User: The target is a bacterial phosphoesterase.

Target sequence: MKIGVLSDTHLHSLDAGSKLASKLLNGPFTDVDVILHAGDCVFTDLENCFYPIPWYGVRGNMDVGQATLPVSRVLDLGGKKIGMIHGWGSGCDIETHVLDYFADCHLDVLIFGHSHRPVCRQLNNMLLLNPGSPTDRRSAPYHTVALLNIESDAVTAEIIRIDNRVTSKHYEKG

Starting minibinder sequence: SQPDERRDLWYEIYRLGEQNPERTEDLMREASRTLRGARTAPPEEYEEILRILRRLLREVRRRLRQ

This is the structural model for those sequences.
Amino acid sequence: MKIGVLSDTHLHSLDAGSKLASKLLNGPFTDVDVILHAGDCVFTDLENCFYPIPWYGVRGNMDVGQATLPVSRVLDLGGKKIGMIHGWGSGCDIETHVLDYFADCHLDVLIFGHSHRPVCRQLNNMLLLNPGSPTDRRSAPYHTVALLNIESDAVTAEIIRIDNRVTSKHYEKG
Amino acid sequence: SQPDERRDLWYEIYRLGEQNPERTEDLMREASRTLRGARTAPPEEYEEILRILRRLLREVRRRLRQ
Repeated sequence: MKIGVLSDTHLHSLDAGSKLASKLLNGPFTDVDVILHAGDCVFTDLENCFYPIPWYGVRGNMDVGQATLPVSRVLDLGGKKIGMIHGWGSGCDIETHVLDYFADCHLDVLIFGHSHRPVCRQLNNMLLLNPGSPTDRRSAPYHTVALLNIESDAVTAEIIRIDNRVTSKHYEKG
Repeated sequence: SQPDERRDLWYEIYRLGEQNPERTEDLMREASRTLRGARTAPPEEYEEILRILRRLLREVRRRLRQ
């Protein structure tokens, strides 16, 4: 099972949403079975730009008026338990907060956002994942999303940089 | 993958509605809810969902000409 993970998209228009969806679906999210969004979507109809792929979101700080978005989720995907919450606070407090929030849950993966900084780290038998932001990197060096792969005996993830970078190899000099 | 007319109708409703959201926000919201519901709708509801989205598109167009 292949899961596309993004967060903190902070988009404000259909044009921006459809361009992001096209870029991801024609690239790192080509064969994803599910998409998870860890909050601060802002343009909440971004979900429909990925139609018909199953989509699960949580409410971020900037998702005002989205009462139907849950604060957190615990999902059973591919036989694994995935917790997701946007997160709050600043700096290193964010990880402490999201870990404490799920302290009584047995999770295989914990997904959060808020910091706009990618994290992919094993914590005992749990994968801690923040996809960063594909559109609003703040102090992070790259715009990113994540892929989460669930196999019967393994859970892995990777942070994927989606910045367009121009290489100098496009001309031949004789 | 195959084109999905329901998504195409939703996109057009939204693209046009954004030209004057003050007059069309309710129609865009209804179209978005309709497409979200289509993810889990049984196959026999396909034509009903298309009919709803076509009606919403017609209504958006009407309001933009007013």

Expert: All structures and binding effects here are computed rather than measured, and may be mistaken.

User: Is complex formation with the target favoured or disfavoured by the binder mutation L35→F?

Expert: Strongly disfavoured, in the prediction. L35, on the binder's second helix, rests against target N48 and Y51. With phenylalanine there, no reliable bound arrangement emerges, perhaps because the rigid ring fits poorly in leucine's space. The starting design remains the parent sequence.

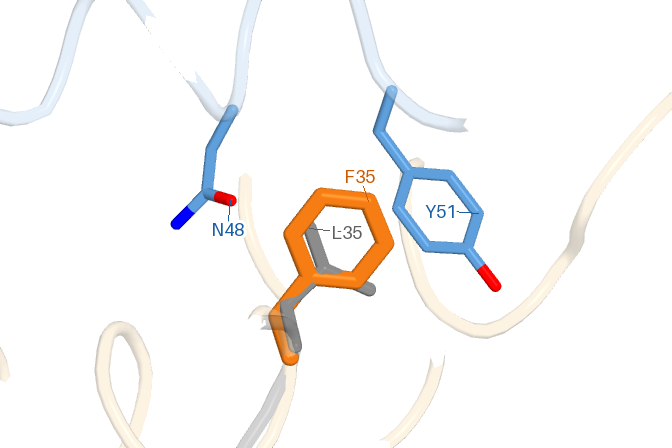
L35→F is overlaid on the earlier pose, with the old side chain gray, the new one orange, and target N48 and Y51 blue. The close-ups each come from a single predicted structure, whose polar contacts are dashed; the text counts only contacts that most of the models share.

User: With D4→E + R58→E, does the binder become less sticky toward the target?

Expert: Yes, it is predicted to be far less sticky. Binder D4, on the first helix, touches target Y51, while R58, on the third, has no lasting target contact. The variant cannot be placed with confidence, and neither mutation can be blamed alone. Both are dropped.

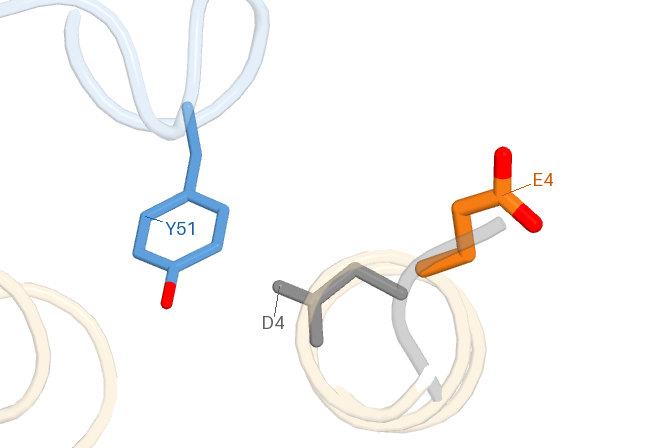
D4→E is overlaid on the earlier pose beside target Y51.

User: Is W10→F better, worse, or the same as the parent sequence for binding?

Expert: Much worse, as modelled. W10, on the binder's first helix, spreads across target L14, D45, N48 and C49. The variant's position is uncertain, so it is only an inference that the smaller ring covers this patch too poorly. W10 stays.

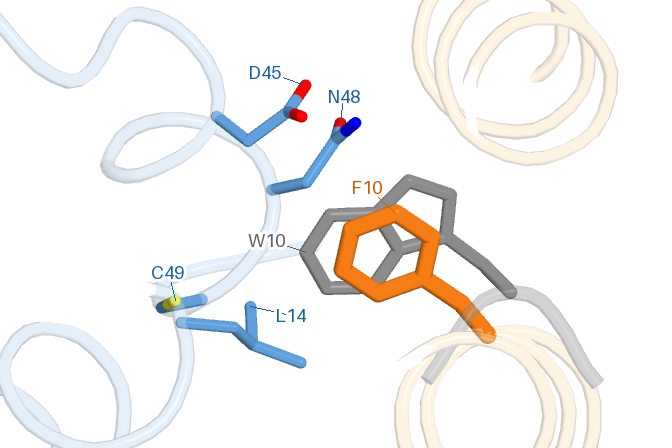
W10→F is shown with target L14, D45, N48 and C49.

User: Is Y46→L worse at binding than the parent sequence?

Expert: No, it is predicted to be better. Neither residue at this third-helix position holds a contact with the target. Elsewhere, binder P3 now meets target P52, D4 leaves target Y51, and hydrogen bonds disappear from E18 to the target's L14 backbone and from R39 to target N48. These shifts do not clearly explain the gain. Y46→L joins the parent sequence.

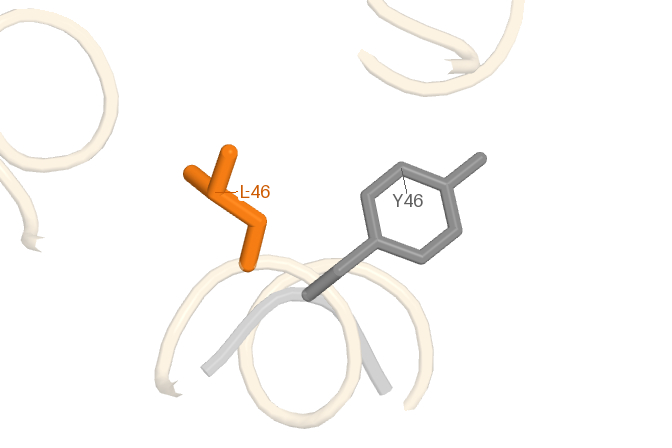
Y46→L is shown with no target residue near enough to draw.

User: Tell me what W10→F does to affinity in this new parent sequence.

Expert: It lowers predicted affinity. F10 still lies against target L14, D45 and N48 but misses C49, suggesting that tryptophan's larger ring system supplies useful reach. Binder R36 gains a backbone hydrogen bond to target N48, but its packing against target E47 goes, as does that of binder Y14 against target D45. W10 is kept.

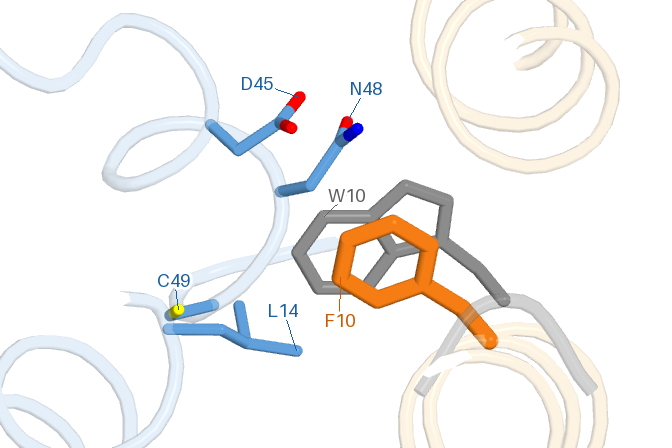
W10→F appears among target L14, D45, N48 and C49.

User: Is complex formation favoured or disfavoured by M28→I?

Expert: Favoured, according to the prediction. Neither methionine nor isoleucine at this second-helix position steadily touches the target, so contacts offer no explanation. The less flexible isoleucine might help the binder's helices settle together. M28→I is carried forward alongside Y46→L.

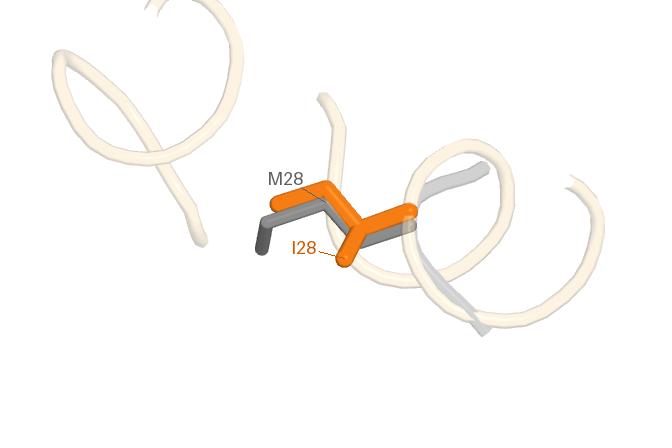
M28→I is shown with no target residue within drawing range.

User: With W10→F + L35→I, does the binder become less sticky?

Expert: Yes, far less sticky, as computed. I35 keeps leucine's contacts with target N48 and Y51, but F10 again misses target C49. Binder R36 also loses its salt bridge to target D45 and its packing against E47. This fits the earlier W10→F results, though this trial alone cannot separate the mutations. Neither is adopted.

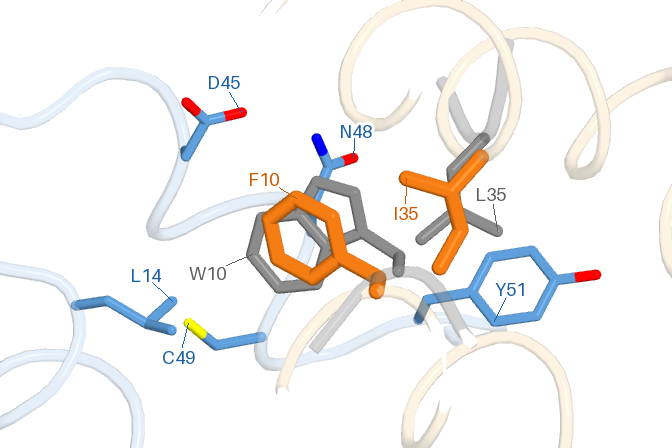
W10→F + L35→I is shown with target L14, D45, N48, C49 and Y51.

User: Is Y14→L better, worse, or the same for binding?

Expert: Predicted binding is much worse. Binder Y14, on the first helix, lies against the target's L14, F43 and D45. Leucine retains the contacts with target L14 and D45 but not F43. A long aromatic side chain probably spans this patch better, and leucine has no hydroxyl to offer the aspartate. Y14 stays.

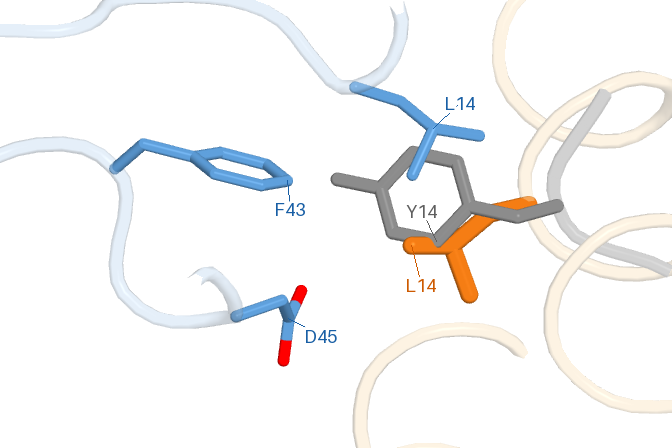
Binder Y14→L is shown with the target's L14, F43 and D45.

User: Is L35→I alone worse at binding than the parent sequence?

Expert: No, they are predicted to be comparable. Isoleucine matches leucine in size and hydrophobicity and sits against the same target residues, N48 and Y51. That points to W10→F as the main liability in the earlier pair. With no gain, the parent sequence keeps L35.

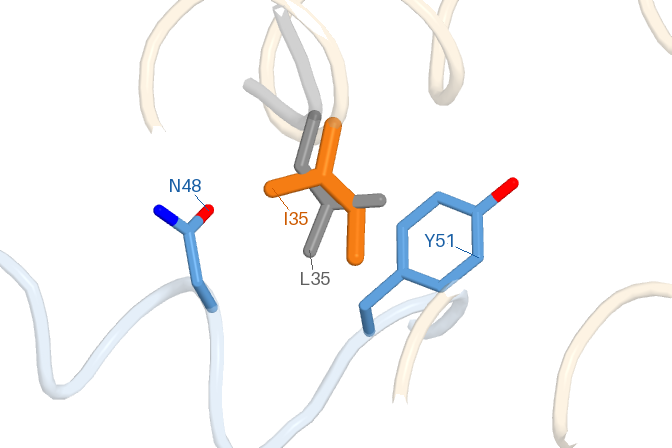
L35→I is shown beside target N48 and Y51.

User: Tell me what R15→V + E18→I does to affinity.

Expert: It sharply lowers expected affinity. On the binder's first helix, R15 leans on target L14 and E18 only grazes it. The variant has no dependable placement. Swapping charged, helix-friendly residues for β-branched hydrophobic ones may unsettle the helix, but their separate effects are unknown. Both are discarded.

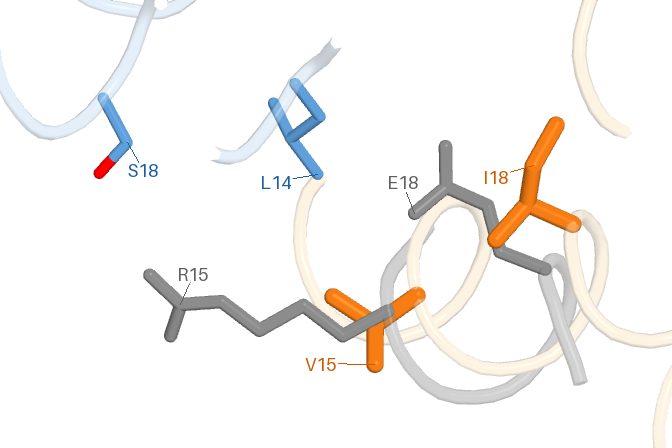
R15→V + E18→I is shown with target L14 and S18.

User: Is complex formation favoured or disfavoured by D4→F + A38→F?

Expert: Heavily disfavoured, as modelled. In the current parent sequence, first-helix D4 and second-helix A38 both touch target Y51. No convincing complex emerges with the phenylalanines. Aromatic rings can pair well with tyrosine, but here either or both may crowd it. The parent sequence is unchanged.

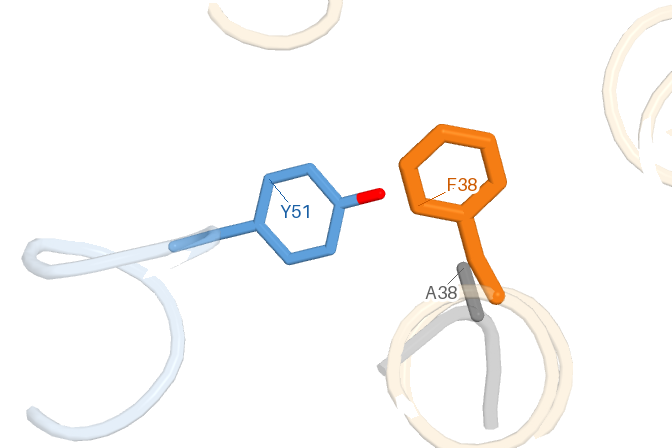
A38→F is overlaid on the earlier pose beside target Y51.

User: Does R15→A + R36→K make the binder less sticky?

Expert: Yes, less sticky in the prediction. A15 only brushes target L14, where arginine rests firmly. On the second helix, K36 still lies against target E47 but lacks R36's salt bridges to D45 and E47. Arginine's broad charged group may span these acids better than lysine's amine, although either mutation could cause the decline. Neither is kept.

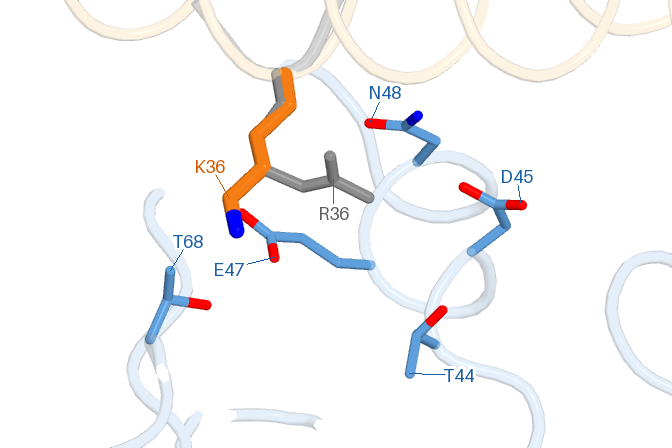
R36→K is shown with target T44, D45, E47, N48 and T68.

User: For binding, is L35→K better, worse, or the same as the parent sequence?

Expert: It is predicted to be much worse. Leucine's fit against target N48 and Y51 gives way to an unresolved binding position. Lysine probably pays a penalty for bringing a charge into a close-packed, sheltered spot. L35 remains.

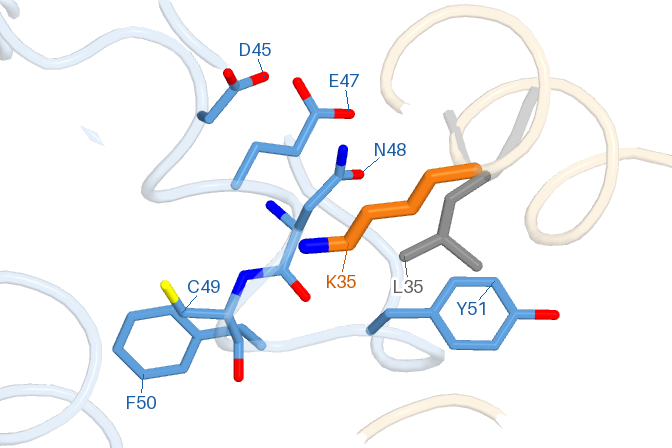
L35→K is overlaid on the earlier pose with target D45, E47, N48, C49, F50 and Y51.

User: Is L35→M worse at binding than the parent sequence?

Expert: Yes, far worse, as computed. Methionine touches target N48 and Y51 just as leucine does, so the contacts leave this unexplained. Taken with phenylalanine, isoleucine and lysine, it suggests that the position needs a compact, branched shape as well as hydrophobicity. The mutation is dropped.

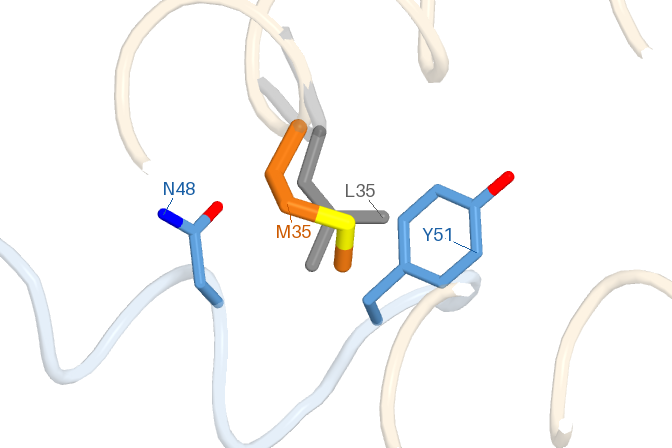
L35→M is shown beside target N48 and Y51.

User: Tell me what R39→Y does to affinity.

Expert: It greatly lowers predicted affinity. Second-helix R39 forms a salt bridge with target E47, hydrogen-bonds to the E47 and I53 backbones, and rests against E47 and Y51. Tyrosine extends the packing to target P52, I53 and P54, but trades the I53 backbone bond for one to Y51 and loses the salt bridge. Binder Y11 also parts from target C49. The wider packing apparently cannot replace arginine's polar interactions, and R39 stays.

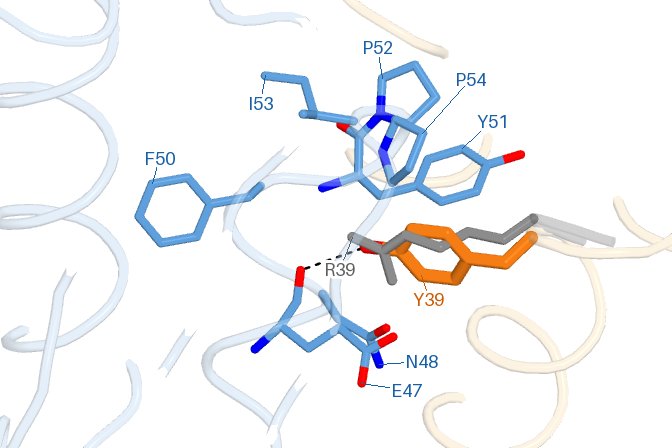
R39→Y is shown with target E47, N48, F50, Y51, P52, I53 and P54.

User: Is complex formation favoured or disfavoured by D4→N + E18→N?

Expert: It is predicted to be favoured. Binder D4 touches target Y51 and E18 skims target L14, whereas neither asparagine keeps a steady contact. New contacts therefore do not explain the gain. Removing negative charge may ease the approach to target D45 and E47, but neither mutation can take the credit alone. Both enter the parent sequence.

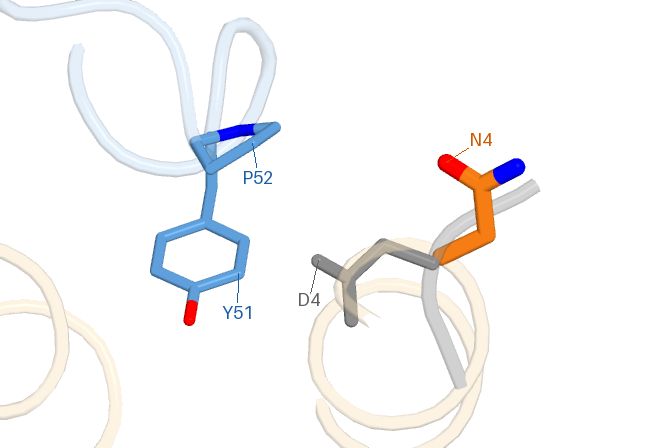
D4→N is shown with target Y51 and P52.

User: With P3→A, does the binder become less sticky?

Expert: No, it is expected to be about equally sticky. At the start of the binder's first helix, proline and alanine both rest against target P52, so either small nonpolar side chain seems sufficient. P3 is retained.

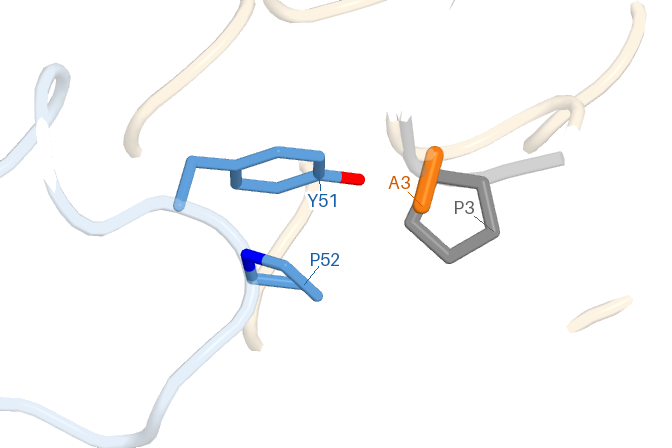
P3→A is shown with target Y51 and P52.

User: Which design is best overall, and what does this target want from a binder?

Expert: The best carries D4→N + E18→N + M28→I + Y46→L. It is predicted to bind far better than the start, with a confidently modelled interface.

Final sequence: SQPNERRDLWYEIYRLGNQNPERTEDLIREASRTLRGARTAPPEELEEILRILRRLLREVRRRLRQ

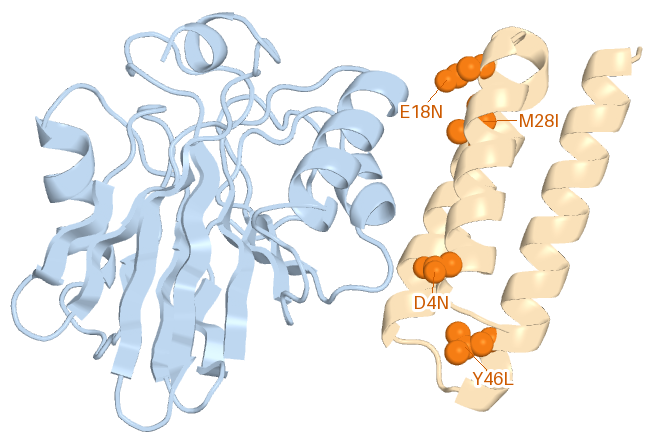
The final complex shows the target in pale blue and the binder in pale orange, with side chains that differ from the start as orange spheres.

The predictions favour large aromatics on the binder's first helix. W10 covers target L14, D45, N48 and C49, while Y14 reaches target F43 and hydrogen-bonds to D45. On the second helix, they favour leucine or isoleucine at 35 against target N48 and Y51, and arginine at 39 to engage target E47 and the nearby backbone. R36, bridging target D45 and E47, and the small A38 beside target Y51 also look worth keeping, though both are changed only in pairs.

Other binder positions contribute contacts but are untested: R6 and R7 hydrogen-bond to target Y51, Y11 lies against target L14, S18 and C49, and S32 hydrogen-bonds to target D45 and N48.

The predictions argue against shrinking the aromatics at 10 and 14, placing phenylalanine, methionine or lysine at 35, or trading the salt bridge at 39 for more packing. They favour preserving this central interface and refining around it, with branched hydrophobic residues at 28 and 46, away from the target, and neutral amides together replacing the acids at 4 and 18.